Designing a minibinder against ribonuclease VapC

A tryptophan, the only one in the site, sits in a loop of our target, the ribonuclease VapC from the Terrabacteria group. The rest of the site, spread over loops and helices, mixes leucines and arginines with small residues such as alanine and glycine. The binder is a helical miniprotein of 83 residues. All structures and binding effects described here come from computation, and none has been measured.

Target sequence: MATPLVTADTSLIVASLLQWHPLHARAAALLREVRRVPAHALAESFSVLTRLPAQRALRPDLAIRALHGAFPEEPWSLSPAGYQSTLSRLAEAGWGGGRVYDAVIGGTAAEGGARLLSADRRALPTYALVGAAYELVD

Starting binder: MSEEERRVAEIFGELAEIVKNAKGKEEEAMKRILEIFKKNPELAEGALFYFQVLQNAGVFPTEDDIEALAEIALENVRRRQRQ

Co-folded model of the target and the binder:
């Protein structure tokens, strides 16, 4: 049996890369051995890193080098069937809007059999809905 | 070339040399680079932040990375001087 797989959502990825983040030390320690994250979490992290306030936004070329350096293995991706299942579960719950992005990340972790670490308490109900084995980092 | 621009060029030239000679000594090189940023706080506001992101990502900078950071620093100096 392989070592349990661990991955992370955008909230923890960003915390692990930004020294000034309140949870930086915790996130960096937890992600030290994590080399592969959901593809959508990479995209969201890129967006966050290139849009940081106070003239701290990273140039896109530097942001992508940081993300690829930290998570060099092929990202987890959600299958077409996984996308359909995810949308169906959201619809059945009566949930919509931006929750779809958390659902994709959660569904991706679930499909890959990885425990999903998150610093975003508000995302947890969506992760539960799509069957992700999540853990809150606070 | 202004005095501030010359200083940027000198500092980033030193950083590039450290990176060039860092094979096998990357941890020591990182420490030296961070010390240089501590001594040059005006430059550190922009370049140190980007360098720390690379460090936190486990990415040792290349000479190309140092050149990109130097261009950012020089542009900030030039913009400030033309206000």
């Amino acid at each position: 049996m392989a070592t349990p797989l661990v991955t992370a959502d955008t909230s923890l990825i960003v915390a692990s890369l930004l020294q000034w983040h309140p949870l930086h030390a915790r996130a960096a320690a937890l992600l030290r051995e994590v080399r592969r994250v959901p593809a959508h979490a990479l995209a969201e992290s890129f967006s966050v890193l290139t849009r940081l306030p106070a003239q701290r936004a990273l140039r896109p070329d530097l942001a992508i080098r940081a993300l690829h350096g930290a998570f060099p293995e092929e990202p987890w991706s959600l299958s077409p069937a996984g996308y359909q299942s995810t949308l169906s579960r959201l619809a059945e719950a009566g949930w919509g809007g931006g929750r779809v992005y958390d659902a994709v990340i959660g569904g991706t972790a679930a499909e890959g059999g990885a425990r999903l670490l998150s610093a975003d308490r508000r995302a947890l109900p969506t992760y539960a809905l799509v069957g992700a084995a999540y853990e809150l980092v606070d | 070339m202004s005095e501030e621009e010359r200083r940027v060029a000198e500092i980033f030239g030193e950083l590039a040399e450290i990176v060039k000679n860092a094979k096998g000594k990357e941890e020591e090189a990182m420490k030296r680079i961070l010390e240089i940023f501590k001594k040059n706080p005006e430059l550190a506001e922009g370049a140190l932040f980007y360098f720390q992101v690379l460090q936190n990502a486990g990415v040792f900078p290349t000479e190309d990375d140092i050149e990109a950071l130097a261009e950012i620093a020089l542009e900030n100096v030039r913009r400030r001087q033309r206000q």

In the starting model, the binder's third helix supplies most of the contacts. Its F49 lies against that tryptophan, target W20, while Y50, V53, N56 and A57 continue along the site. Beyond the helix, binder V59 touches target G69, and binder D65 forms a salt bridge with target R65. Each variant makes one change to the incumbent, the best design so far, and is judged against it.

Summary for V53F: a predicted setback. The valine, on the third helix, packs against target L58. With phenylalanine there, the binder has no reliably modelled placement, which suggests that the space suits a compact side chain better than a ring.

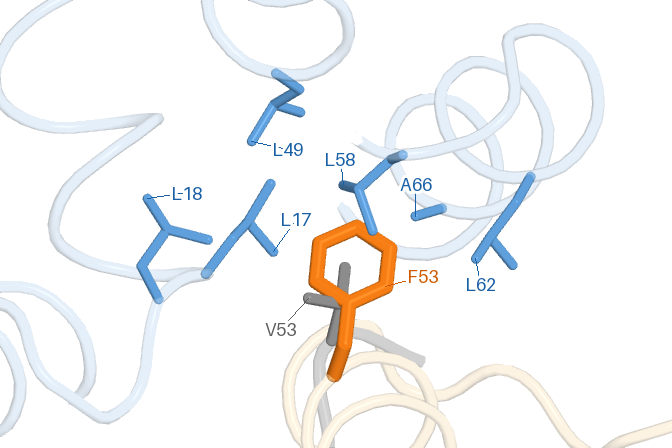
V53F near target L17, L18, L58 and L62, with the old side chain gray, the new one orange and target residues blue. The close-ups each come from a single predicted structure, whose polar contacts are dashed; the text follows the consensus of the predictions, so the two can differ.

E45Y — call: no predicted difference. Neither side chain makes a lasting target contact from this binder loop, which probably explains the tolerance. Binder Y50 picks up packing against target A57, but the starting design stays in place.

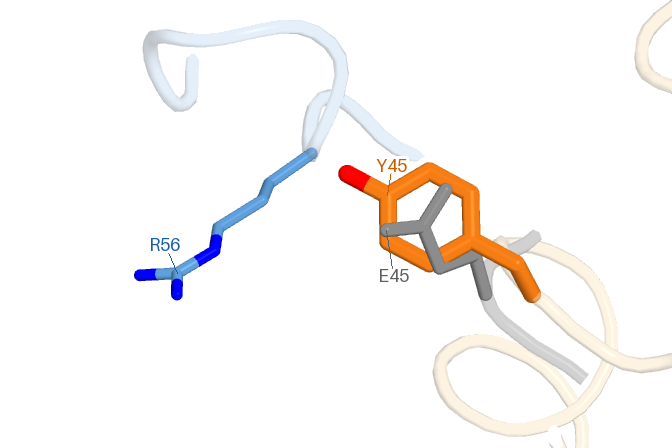
E45Y beside target R56.

V53W: predicted binding deteriorates sharply versus the incumbent. The valine's fit against target L58 again gives way to an uncertain complex. Tryptophan is larger than phenylalanine and fares worse, as we would expect if room is limited.

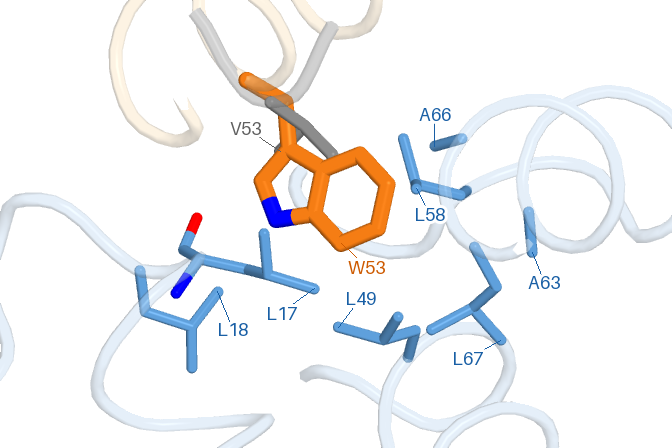
V53W among target L17, L18, L58 and A66.

Summary for A68R: neutral in the prediction. The alanine, on the fourth helix, only grazes target R59. Arginine forms a salt bridge with target D61 but also brings its positive charge close to that of R59. Binder L54 gains contact with target L62, while binder Y50 loses its hydrogen bond to target A57 and its packing on L58. Gains and costs appear to cancel.

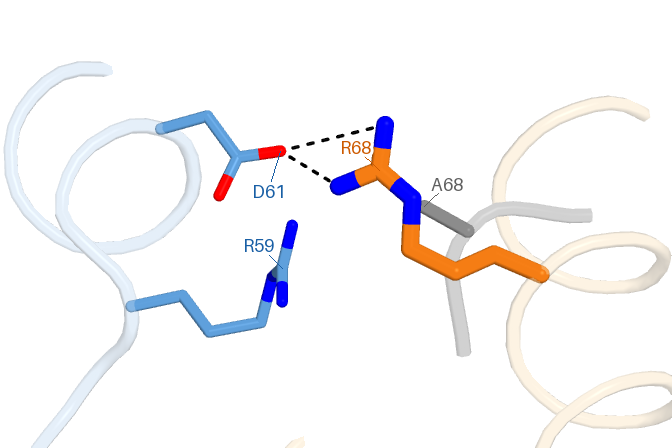
A68R with target R59 and D61.

N56P — call: predicted to be far worse. The asparagine hydrogen-bonds to target Q19 and the backbone of L17, and rests against L17 and H24. Proline cannot donate hydrogen bonds and tends to disrupt helices. Either problem could explain why no dependable docking emerges.

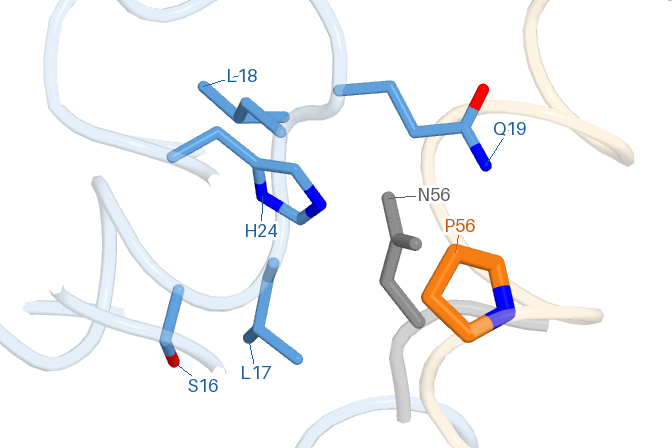
N56P near target L17, Q19 and H24.

A57G: predicted binding holds steady versus the incumbent. Removing the methyl group from this third-helix position costs the packing on target A66, and binder V59 loses touch with target G69. The hydrogen bond to target A70 survives because it joins backbone to backbone. The methyl seems dispensable, and we keep the alanine only because glycine brings no gain.

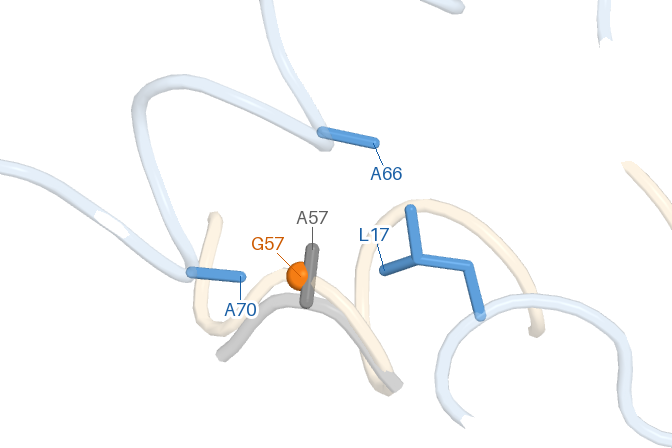
A57G with target L17, A66 and A70.

Summary for A57L: a large predicted setback. Where alanine touches target A66 and bonds to A70, leucine leaves the binder's position unresolved. Taken with the glycine result, this suggests that the backbones approach too closely to admit a bulky side chain.

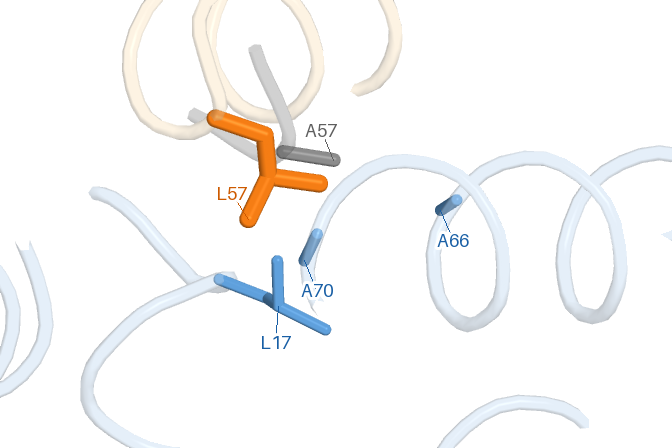
A57L laid onto the earlier design's pose, near target L17, A66 and A70.

N56Q — call: worse in the prediction. Glutamine keeps the amide but extends it by one carbon, and the complex is no longer modelled with confidence. The bonds to target L17 and Q19 probably depend on the reach of asparagine as well as its chemistry.

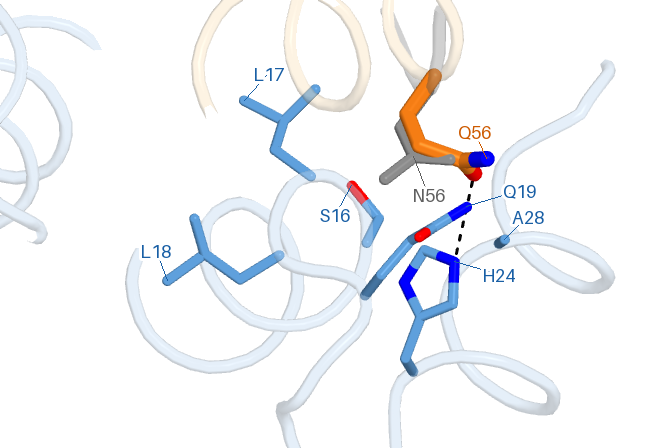
N56Q with target S16, L17, Q19 and H24.

L54F: predicted binding improves greatly over the incumbent. This third-helix leucine has no persistent target contact, whereas phenylalanine reaches target L62 and R65. A ring suits both a leucine and the hydrocarbon stem of an arginine. The fourth helix also gains contacts, with A68 on target L62 and E71 in a salt bridge with target R59, so the benefit may extend beyond the ring itself. L54F becomes the incumbent.

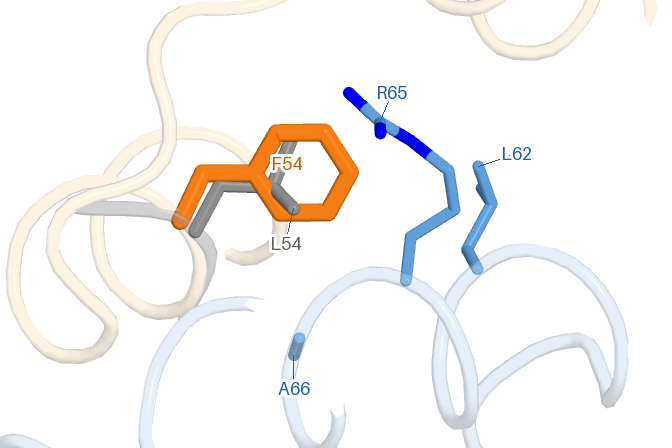
L54F beside target L62, R65 and A66.

Summary for Y50F: a large predicted setback. In the incumbent, the tyrosine packs on target L58 and L62 and hydrogen-bonds to the backbone of R59. Phenylalanine, lacking the hydroxyl, retains only the L58 contact. New packing by binder E45, F49 and F54 does not compensate, so a polar group able to bind the target backbone seems important here.

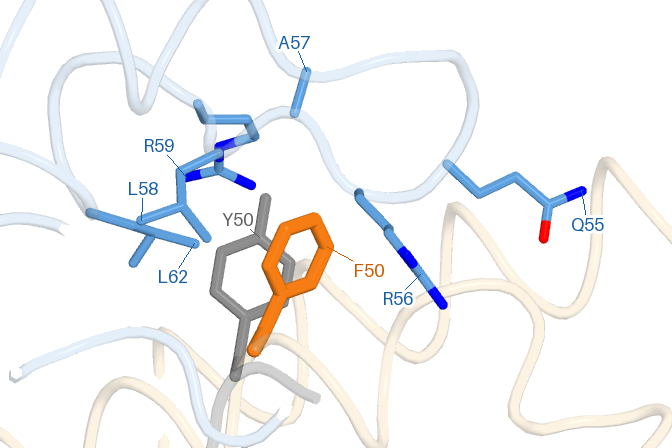
Y50F with target A57, L58, R59 and L62.

I72Y — call: predicted to be much worse. The isoleucine, on the fourth helix, lies against target R59, but tyrosine finds no stable partner. Binder F49 gains contact with target L52, yet binder A57 and A68 lose their packing on target A70 and L62, and the E71 salt bridge disappears. The larger ring may unsettle the way this helix meets the target.

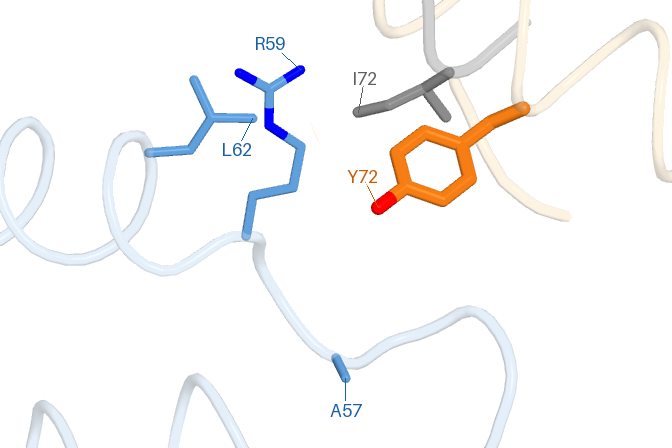
I72Y near target A57, R59 and L62.

N56F: predicted binding deteriorates versus the incumbent. The ring fits against target L17, Q19 and H24, so size alone is unlikely to be the difficulty. It loses both of the asparagine's hydrogen bonds, however, and a new one from binder Q52 to target Q19 apparently cannot replace them.

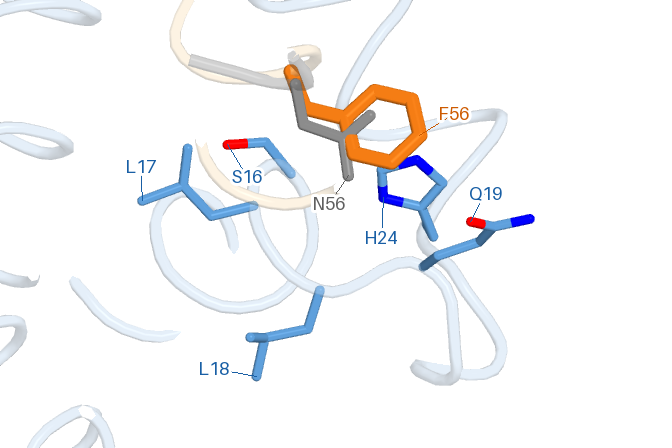
N56F against target L17, Q19 and H24.

Summary for T62Q: no predicted gain or loss. In the binder loop after the third helix, threonine just brushes target R65 and the longer glutamine packs against it. The added contact evidently counts for little, and L54F remains the incumbent.

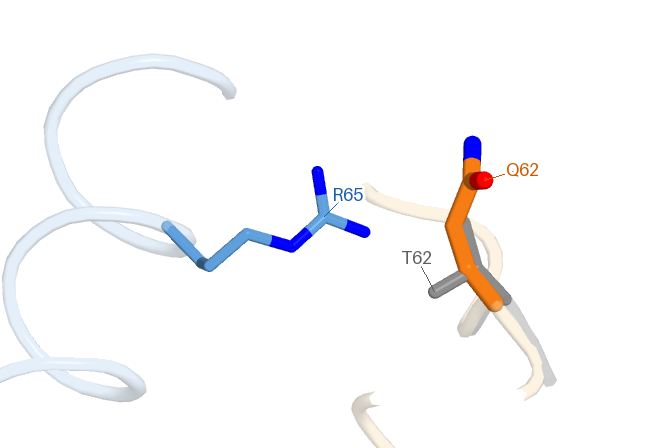
T62Q next to target R65.

V59W — call: far worse in the prediction. The valine, in the same loop, nestles against target R65 and G69. With tryptophan, the model settles on no trustworthy arrangement. A target glycine lets a partner come very close, and the indole probably needs more room than that approach allows.

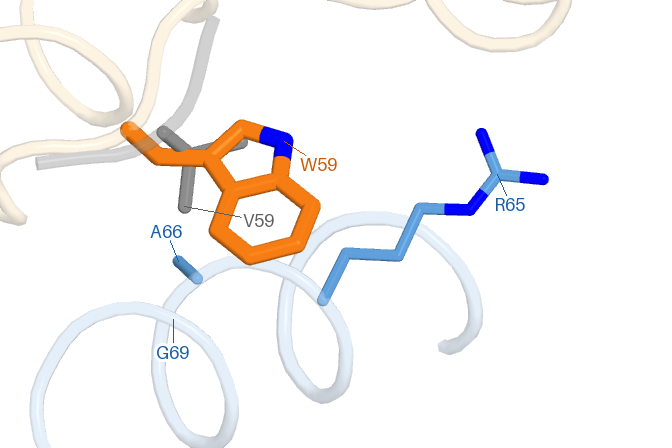
V59W with target R65, A66 and G69.

Y50Q: predicted binding improves over the incumbent. Glutamine preserves the packing on target L58 and L62, and its amide bonds to the backbone of both A57 and R59, where tyrosine bonds only to R59. Binder D65 gains contact with target L62. The variant comes out ahead even though binder F49 loses target L18 and L58, and binder A57 loses its bond to target A70. As with Y50F, backbone hydrogen bonding seems to matter more than a ring. The incumbent is now Y50Q/L54F.

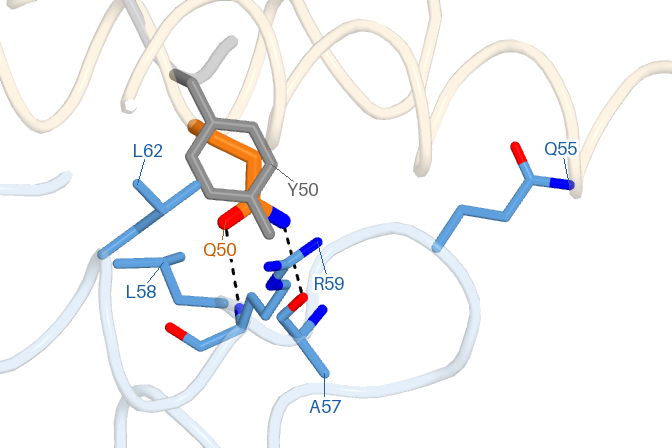
Y50Q with target A57, L58, R59 and L62.

Summary for G46D: a predicted setback. This loop glycine scarcely meets target Q55, while aspartate packs on it and forms a salt bridge with target R56. The contacts do not explain the result. Perhaps the loop needs a backbone shape that glycine adopts more easily.

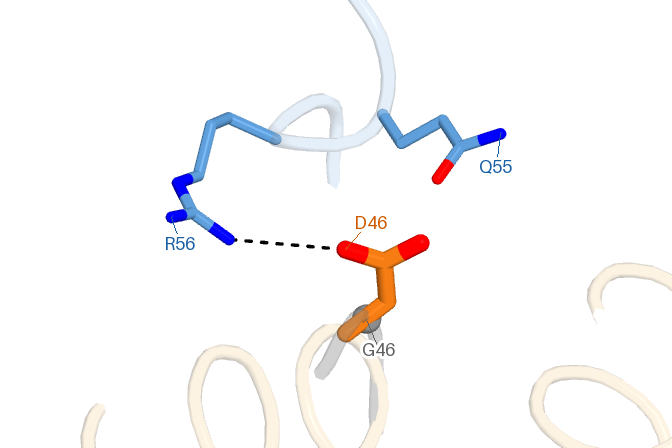
G46D beside target Q55 and R56.

F54Y — call: predicted to be far worse. Phenylalanine packs on target L62, R65 and A66. Tyrosine keeps L62 but trades the other two contacts for a hydrogen bond to R65. Binder A68 also loses target L62, while binder Q52 gains target Q19. The hydroxyl seems to spoil a largely nonpolar fit.

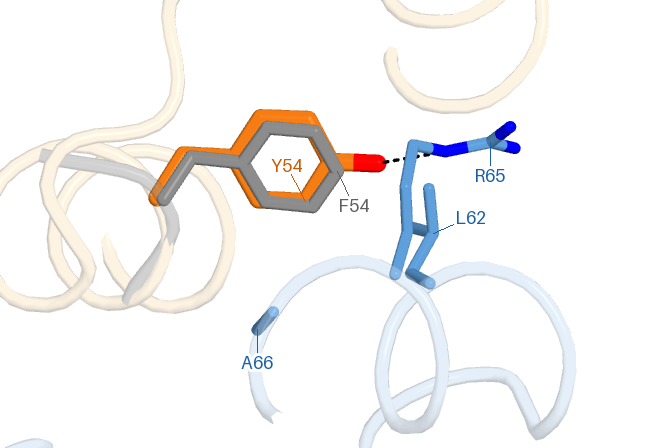
F54Y with target L62, R65 and A66.

F54L: predicted binding improves over the incumbent. The restored leucine gives up the ring's contact with target L62 but packs on R65 and A66, which it does not steadily do in the starting design. Binder V59 and D65 gain packing on target R65, and the backbone of binder F60 hydrogen-bonds to it. Phenylalanine is thus favored alongside Y50 and leucine alongside Q50, perhaps because glutamine seats the helix differently. We carry the leucine forward with Q50.

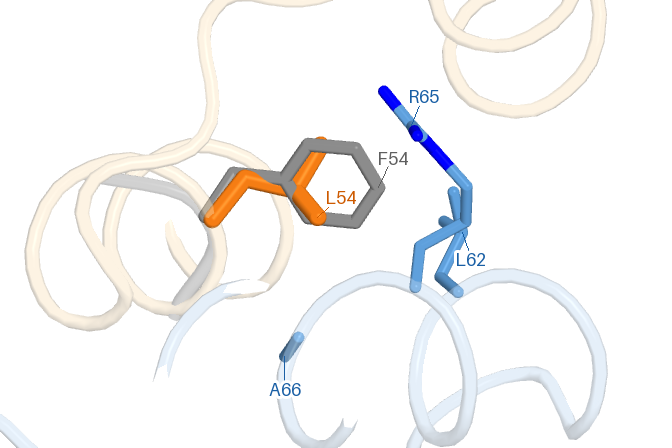
F54L with target L62, R65 and A66.

Summary for E71D: neutral in the prediction. Both acids reach from the fourth helix to form a salt bridge with target R59, so charge seems to matter more than length. Binder E45 loses its contact with target Q55 at no evident cost, and the incumbent stands.

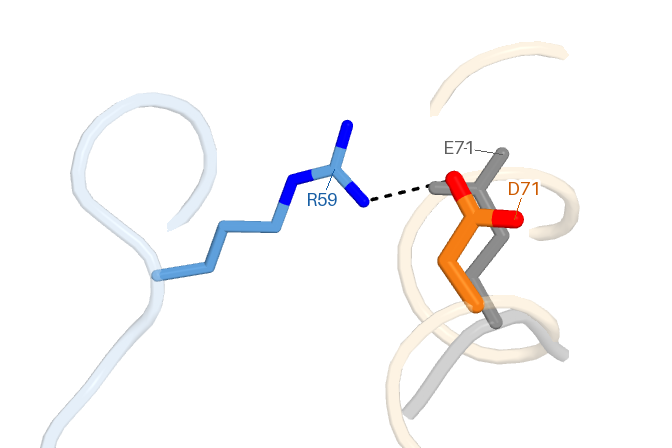
E71D beside target R59.

The best design overall is therefore the one produced by F54L. Because that change undoes L54F, it differs from the start by Y50Q alone. It is predicted to bind far better than the start, and its interface is modelled with confidence.

Final binder: MSEEERRVAEIFGELAEIVKNAKGKEEEAMKRILEIFKKNPELAEGALFQFQVLQNAGVFPTEDDIEALAEIALENVRRRQRQ

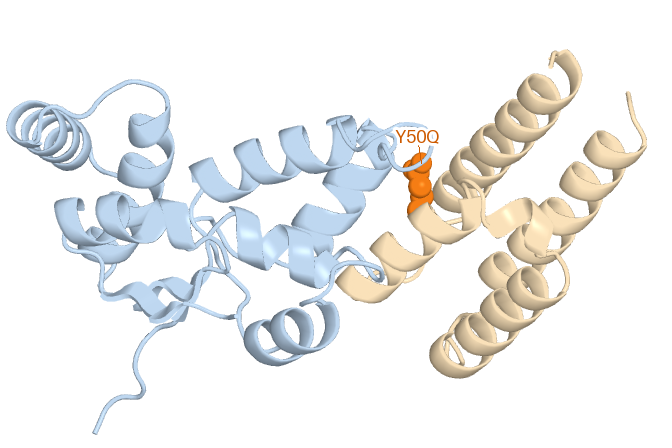
The final complex, with the target pale blue, the binder pale orange and the side chain that differs from the start as orange spheres.

For this target, the predictions favor a closely fitted third helix with polar side chains that reach the target backbone. Binder position 50 does best with glutamine, bonding to target A57 and R59, and position 56 with asparagine, bonding to target L17. Between them, position 53 favors compact valine against target L58, and position 54 a nonpolar side chain against target R65 and A66, preferably leucine once Q50 is present. Position 57 should stay as small as alanine or glycine, and valine suits position 59 beside target G69.

Around this core, the predictions support isoleucine at binder position 72 and either acid at 71, both facing target R59. Binder F49 on target W20 and binder D65 on target R65 also contribute contacts, although no variant tests them. The models argue against bulky replacements at binder positions 53, 57, 59 and 72, against tyrosine at 54, and against losing the hydrogen bonds at 50 and 56. They also give no reward for the salt bridges added at 46 and 68, so a new contact is worth judging by what happens to the whole interface.